# Fitting a minibinder to a charged patch on TonB

A surface that mixes greasy and charged side chains poses an awkward problem. A binder has to cover the nonpolar parts without burying an unpaired charge, and the long arms of lysine and arginine present both kinds of chemistry at once. The site in this study, on a bacterial TonB C-terminal domain-containing protein, was such a surface, with proline and methionine lying among basic and acidic residues.

Target sequence: MFSDARYDAAYLHNPEPPYPPMSKKMRETGRVTLRVFVLASGSAGKVEIKNSSGFARLDESARTTVLEKWRFVPARRGNENVDAWVNLSVSFNLRS

Starting minibinder, 94 residues: SKEEIKKIKEKYLSKLEEVAKEASSDEKIQKLIQLVQELLRITAENPDNDEEIAKQDDKIIKFIFKNFSPEQLKYISRITEIQNAFLEEIFDLQ

Co-folded model of the target and the binder:
């Protein structure tokens, strides 16, 4: 039985990527879709931008935070943790 | 105030100098530090000049994408955290 990697469990304490201050100032918003190679250890081994937000600052904040600070429940095959790709999105929105 | 801006700049320049000493033999990290130091200088001289500040910030982002692999981003994270903290503190004054 195969189960996908997960990143949304509260006990993981995955921080939201910081909103870049220059992006706040320039009112840049958007959604970044990342393709993450999740290692059997629960770390991100690779993080690729699958769909850009349209703003490099937002893309970089999302990519860097996921690579450096996020933990994952690894994918499983039977009772074994395995490496696997997972897609995830990060949104950058300004509050009014 | 100009005095508060100078204090903020000095605070973050000091943090960048610490990273520079730790990475003294890494030419790419030294160049990145220089680009961030220039951002601090530009921003402190005229914190309202969004165009000039954004232009320097764009140089930094382009340099990172061009010169560092995803695996290397962990090594530069302290520098980018300093950059963002500096800008946040300055923009909060404005």
């Amino acid at each position: 039985m195969f189960s996908d990697a997960r990143y949304d469990a509260a006990y993981l304490h995955n921080p939201e990527p910081p909103y870049p201050p220059m992006s706040k100032k320039m009112r840049e918003t958007g959604r970044v879709t990342l393709r993450v190679f999740v290692l059997a250890s629960g770390s991100a081994g690779k993080v690729e931008i699958k769909n850009s937000s349209g703003f490099a600052r937002l893309d970089e904040s999302a990519r860097t935070t996921v690579l450096e600070k996020w933990r994952f429940v690894p994918a499983r095959r039977g009772n074994e943790n395995v490496d696997a790709w997972v897609n995830l999105s990060v949104s950058f929105n300004l509050r009014s | 105030s100009k005095e508060e801006i100078k204090k903020i700049k000095e605070k973050y320049l000091s943090k960048l100098e610490e990273v520079a000493k730790e990475a003294s033999s890494d030419e790419k990290i030294q160049k990145l530090i220089q680009l961030v130091q220039e951002l601090l200088r530009i921003t402190a001289e005229n914190p309202d000049n969004d165009e000039e500040i954004a232009k320097q910030d764009d140089k930094i982002i382009k340099f990172i994408f061009k010169n560092f692999s995803p695996e290397q981003l962990k090594y530069i994270s302290r520098i980018t955290e300093i950059q963002n903290a500096f800008l946040e503190e300055i923009f909060d004054l404005q």

All structures and binding effects here were computed, and none was tested experimentally.

The starting design faced the target with helices 3 and 4. Binder I53, A54 and D57 lay against target M22, while N84, L87, E88 and F91 gathered around target P21. Binder I61 rested on target A56, R57 and E60, F65 on E60, and L73 on L67. Three salt bridge sites completed the interface: binder D50 paired with target K25, D57 and D58 with R57, and E88 with K24.

A script chose the replacements. Each variant was built on the baseline, the best design up to that point, and compared with it.

## 1. P70D and E81Y

The paired replacements P70D and E81Y, both in helix 4, were predicted to diminish binding sharply. Binder P70 had made no stable contact with the target, and E81 had only grazed target K69. The variant could not be placed with confidence, and those sparse contacts explained little. Both replacements were dropped.

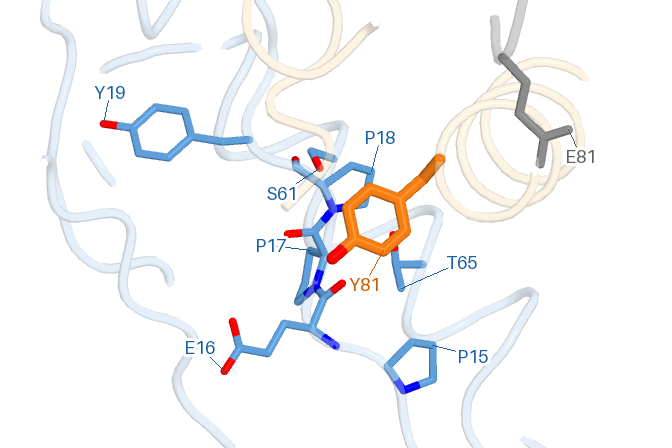
E81Y overlaid on the baseline pose near target P17, P18 and Y19, with the old side chain gray, the new one orange and target residues blue. Throughout, dashed lines are the polar contacts of just the one model drawn; the discussion ignores those that don't recur across predictions.

## 2. A54I and D57W

With A54I and D57W in helix 3, the design was predicted to bind far worse. Binder I54 reached target M26 as well as M22, and W57 lay against P20, M22 and R57, but the salt bridge from D57 to R57 was gone. Binder D50 also shifted its packing from target K25 to M26, while P47 gained a backbone hydrogen bond to K25. Two bulky groups a turn apart may have crowded the interface, and neither was kept.

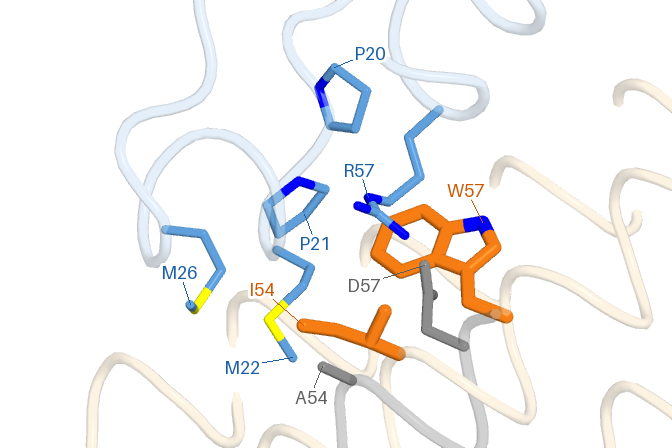
D57W and A54I beside target P20, P21, M22, M26 and R57.

## 3. F91H

F91H was disfavored by the calculation. The phenyl ring in helix 4 had covered target P21, M22 and K25, whereas histidine reached only P21 and K25. Binder A54 also left M22, although I64 settled against target E60. A smaller, more polar ring was probably a poorer cover for this nonpolar patch, and F91 stayed.

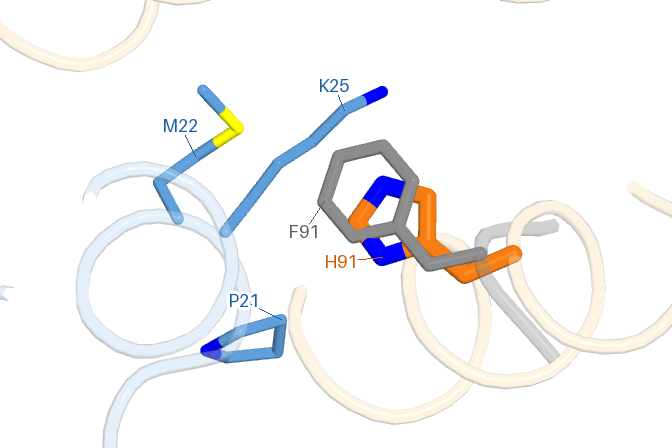
F91H with target P21, M22 and K25.

## 4. D58S

D58S left predicted binding essentially unchanged. In helix 3, the aspartate's salt bridge to target R57 became a hydrogen bond from serine. A short neutral partner apparently served the arginine about as well, at least with binder D57 still supplying a charge nearby. The baseline retained D58.

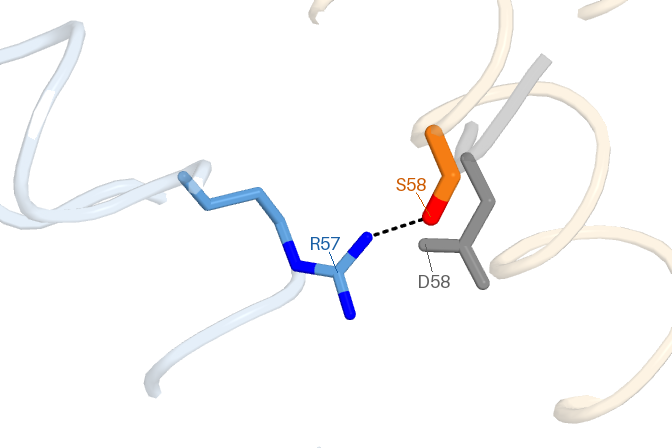
D58S next to target R57.

## 5. D57E and F91Y

The combination of D57E and F91Y was level with the baseline by the score. Binder E57 kept the salt bridge to target R57 but left M22, and Y91 covered P21, M22 and K25 just as phenylalanine had. Binder P47 gained a backbone hydrogen bond to K25, while A54 lost M22 and D58 lost its salt bridge. Tyrosine seemed a workable substitute, presumably because it preserved the six-membered ring, but the pair was not adopted.

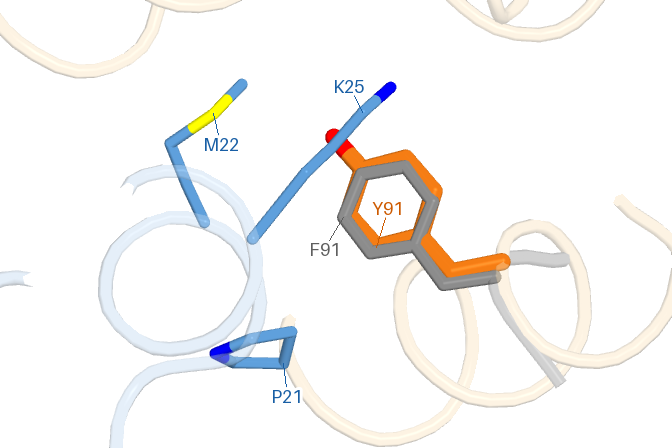
F91Y against target P21, M22 and K25.

## 6. D57H and I64T

Together, D57H and I64T in helix 3 were predicted to boost binding. Binder H57 packed against target R57, giving up the aspartate's salt bridge and M22 contact. I64 had hardly reached target E60, but T64 formed a hydrogen bond to it and a backbone hydrogen bond to R63. Binder P47 again bonded to K25, and A54 left M22.

A hydroxyl suits a neighboring carboxylate better than a hydrocarbon does, and an imidazole can stack on arginine, so either replacement could have helped. Both entered the new baseline.

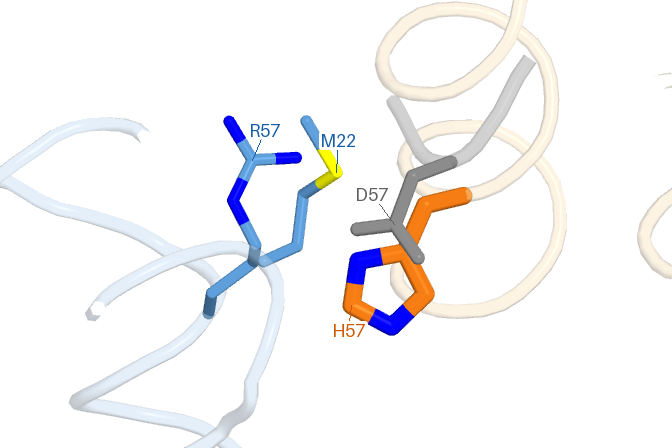
D57H with target M22 and R57.

## 7. F91K

F91K was strongly disfavored by the calculation. Where phenylalanine had covered target P21, M22 and K25, the lysine variant yielded no reliable binding arrangement. Exchanging a broad ring for a flexible cation near target K24 and K25 plausibly cost packing and added repulsion. F91 remained.

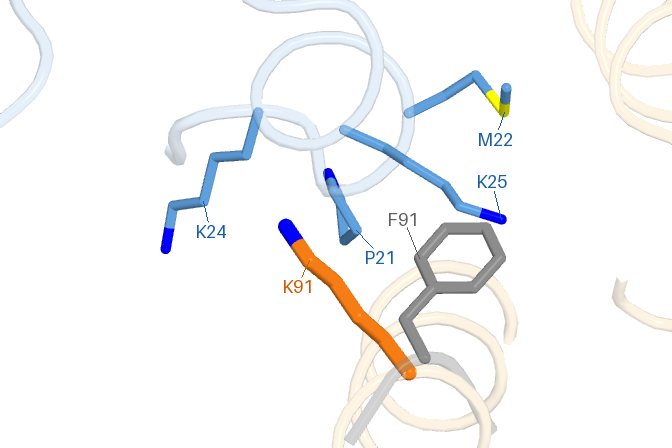
F91K superimposed on the baseline pose beside target P21, M22, K24 and K25.

## 8. K74I and E81Q

The helix 4 pair K74I and E81Q was inferior by the score. In this baseline, binder E81 formed a salt bridge with target K69, and K74 brushed E68. Neither new residue held a lasting contact, though binder D50 picked up target M26. Removing two charges that complemented the target was a likely cause, but their shares could not be separated. Both were discarded.

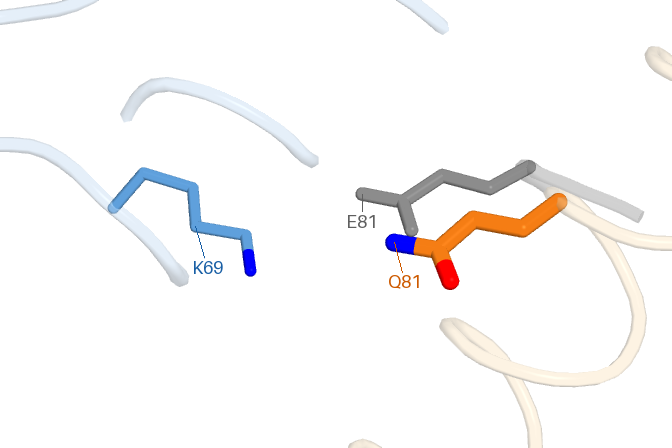
E81Q near target K69.

## 9. P47Q and H57V

The variant carrying P47Q and H57V was predicted to bind worse. Binder P47, in the loop before helix 3, had made a backbone hydrogen bond to target K25, which Q47 scarcely touched. V57 still packed against target R57, but binder T64 lost both hydrogen bonds. New contacts from binder A54 to M22 and Q94 to K25 evidently did not compensate, and the baseline stood.

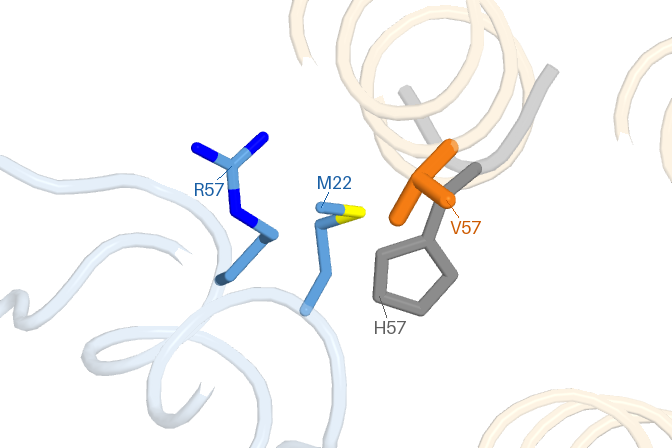
H57V alongside target M22 and R57.

## 10. F91S

F91S was predicted to diminish binding greatly. Serine kept none of the ring's contacts with target P21, M22 and K25, although binder H57 now reached M22. So short a side chain probably left the patch uncovered, and it was rejected.

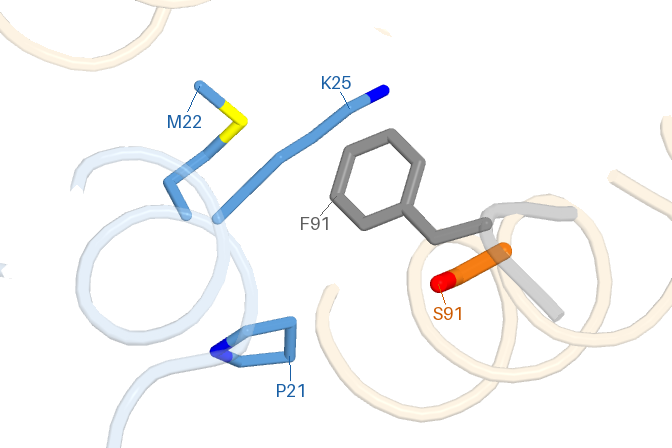
F91S and target P21, M22 and K25.

## 11. D50S and A54D

The calculation disfavored D50S with A54D, both in helix 3. Serine gave up the packing and salt bridge with target K25, only skimming M22, K25 and M26. Binder A54 had rested on M26 in this baseline, and D54 instead paired with target R57. Binder H57 gained a hydrogen bond to that arginine, but D58 lost its salt bridge and P47 its bond to K25. In effect, R57 changed partners while K25 lost two, which may explain the decline. Neither replacement was retained.

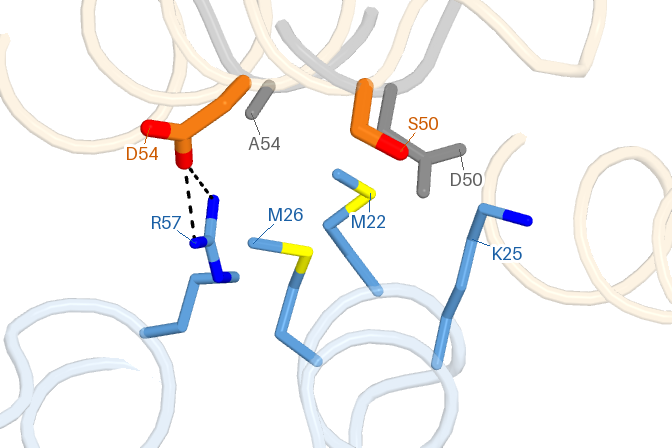
D50S and A54D among target M22, K25, M26 and R57.

## 12. F65M

F65M was superior by the score. In the baseline, this helix 3 phenylalanine lay against target R63. Methionine packed against E60 instead, and binder H57 gained contact with target M22. A flexible, uncharged chain may have fitted along the glutamate's carbon stem better than a rigid ring, letting the helix settle. M65 joined H57 and T64 in the baseline.

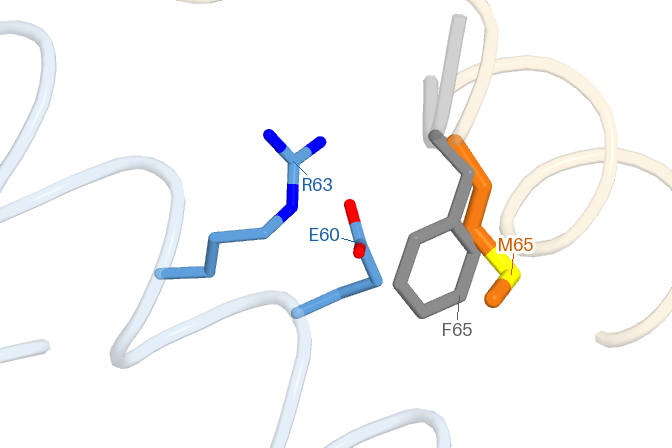
F65M with target E60 and R63.

## 13. D58P and E88D

D58P combined with E88D was predicted to bind much worse. Binder D58 had paired with target R57, and E88 in helix 4 had packed against P21. The variant had no dependable pose. Proline could have disrupted helix 3, and the shorter aspartate could have fallen short of P21, but neither was tested alone. Both were set aside.

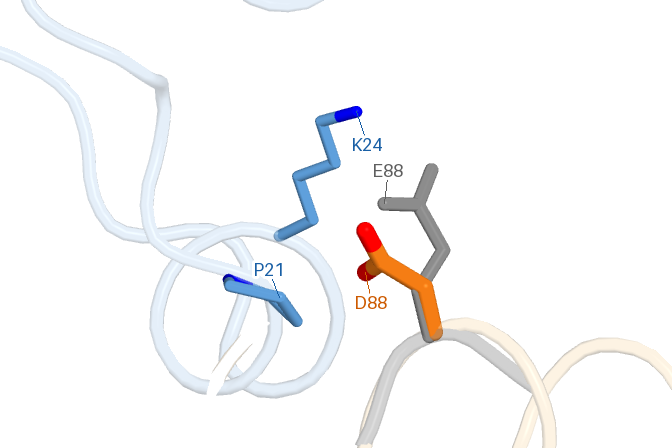
E88D laid onto the baseline pose near target P21 and K24.

## 14. M65K

M65K was far inferior by the score. Methionine had packed against target E60, and with lysine the complex could not be modeled confidently. Although a lysine might have been expected to pair with that glutamate, target R63 was also close, and the position seemed to prefer an uncharged, nonpolar group. M65 was kept.

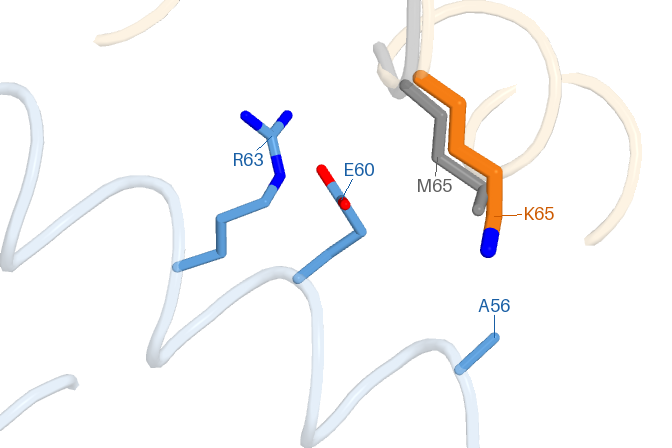
M65K overlaid on the baseline pose with target A56, E60 and R63.

## 15. D50L

D50L made no appreciable difference to predicted binding. Leucine lost the salt bridge to target K25 but still packed against that lysine and added M22. The extra nonpolar contact may have offset the missing charge pair. D50 stayed in the baseline.

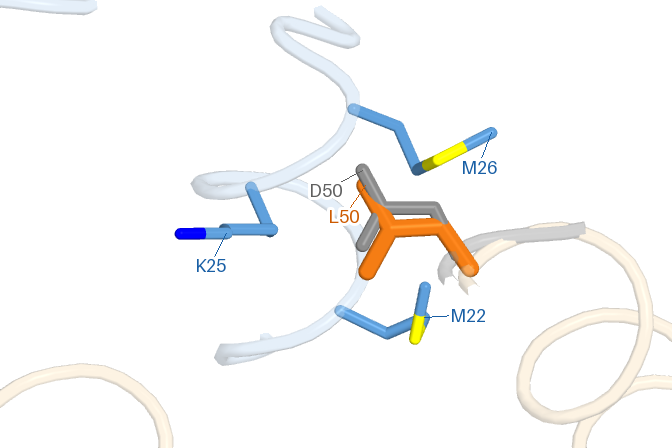
D50L beside target M22, K25 and M26.

## 16. F91L

The calculation heavily disfavored F91L. Leucine touched target P21 and K25 but missed M22, while binder A54 gained contact with M26. Histidine had missed the same methionine, suggesting that nonpolar character alone was insufficient and that the reach and flat face of a phenyl ring mattered. Leucine was not adopted.

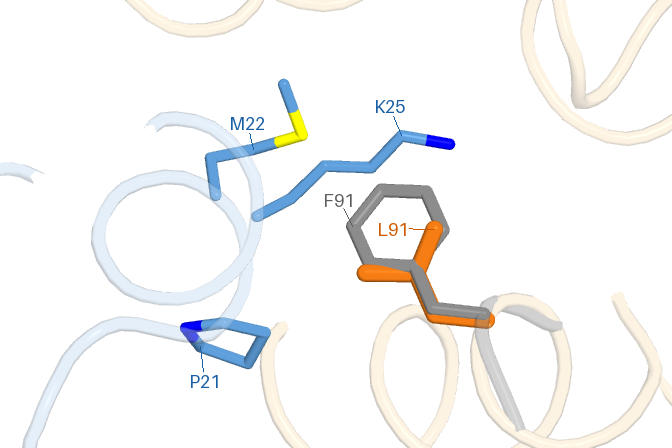
F91L facing target P21, M22 and K25.

## 17. D58Q

D58Q was predicted to diminish binding severely. The baseline had a salt bridge from this position to target R57, and the variant gave no trustworthy pose. Charge loss alone was an incomplete explanation, since serine had been tolerated. Glutamine may have been too long, or the charge may have mattered more once binder D57 had become histidine. D58 remained.

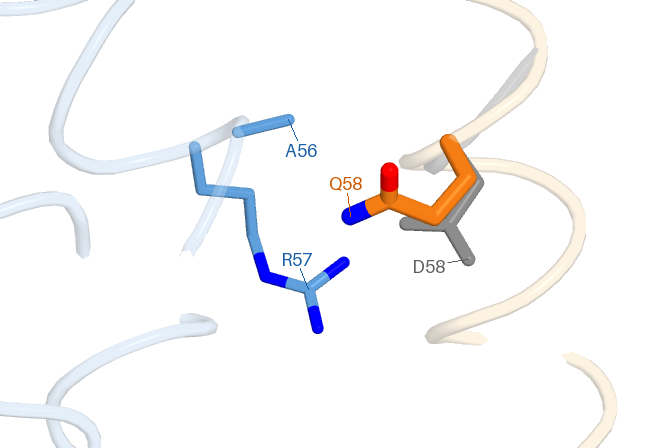
D58Q superimposed on the baseline pose next to target A56 and R57.

## 18. D50E

With D50E, the design was predicted to bind about as well as the baseline. Glutamate preserved both the packing and the salt bridge with target K25, and binder A54 gained contact with M26. The flexible lysine could presumably accommodate either length of acid. The replacement was not carried forward.

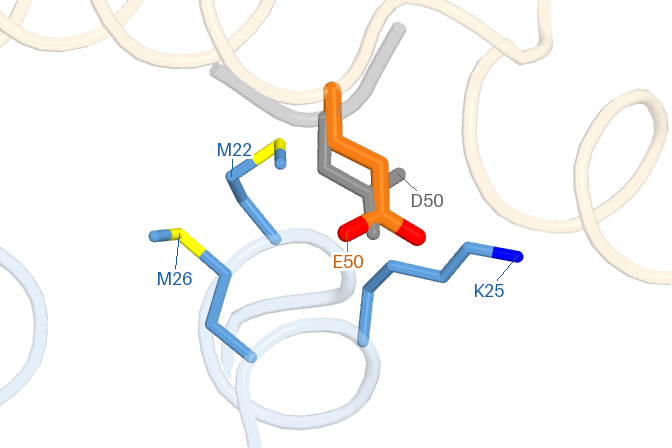
D50E with target M22, K25 and M26.

## 19. P47D and S77G

P47D together with S77G was inferior by the score. Binder D47 lost the backbone hydrogen bond to target K25, and D50 stopped packing against that lysine, though Q94 gained a hydrogen bond to it. In helix 4, S77 had grazed target E68 and K69, and G77 grazed only E68. Losing proline's rigidity could have loosened the loop, and glycine could have weakened the helix. Neither was kept.

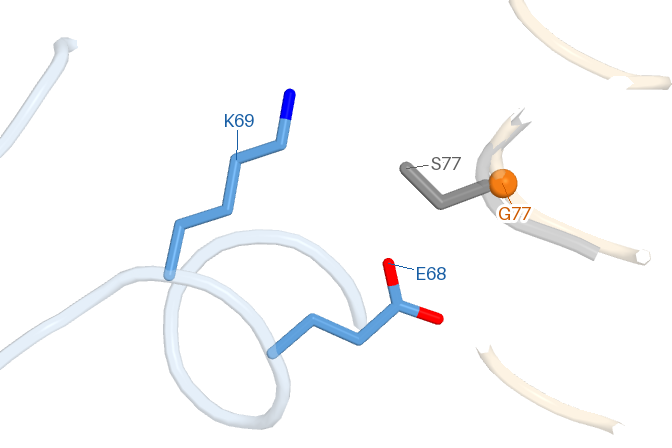
S77G near target E68 and K69.

## What this target wants

The best design was variant 12, which carried D57H, I64T and F65M and was predicted to bind far better than the starting minibinder.

Final sequence: SKEEIKKIKEKYLSKLEEVAKEASSDEKIQKLIQLVQELLRITAENPDNDEEIAKQHDKIIKFTMKNFSPEQLKYISRITEIQNAFLEEIFDLQ

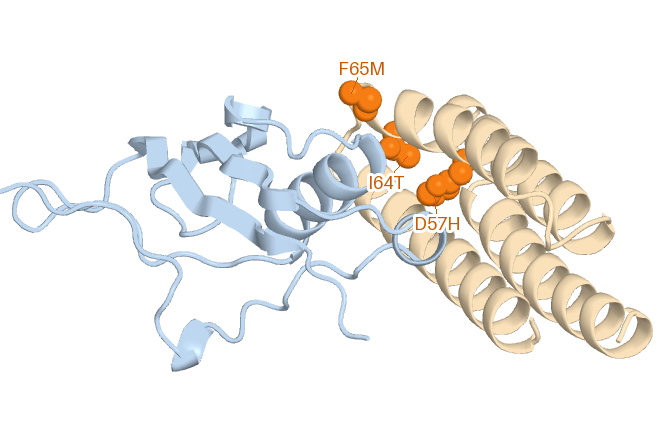
The final complex, with the target pale blue, the binder pale orange and the side chains that differ from the start as orange spheres.

Above all, the predictions favored a large aromatic ring at binder position 91, spanning target P21, M22 and K25. Phenylalanine served, and tyrosine appeared acceptable in a paired variant. Binder I53, N84, L87 and E88 surrounded the same patch, while I61 rested on target A56, R57 and E60, and L73 on L67. None of these supporting positions was varied alone.

Along helix 3, the calculations favored H57 against target M22 and R57 together with T64 hydrogen-bonding to E60 and R63, plus a flexible, nonpolar M65 against E60. Aspartate was the safest choice at 58, opposite target R57. Position 50 was more permissive, accepting either acid or leucine against target K25. Designs that kept P47 bonded to K25 and E81 paired with K69 also fared better, although that evidence came from double replacements.

The predictions argued against histidine, leucine, serine or lysine at 91, lysine at 65 and glutamine at 58. They also disfavored the bulky pairing of I54 with W57, and the variants that put proline or glycine into the contacting helices.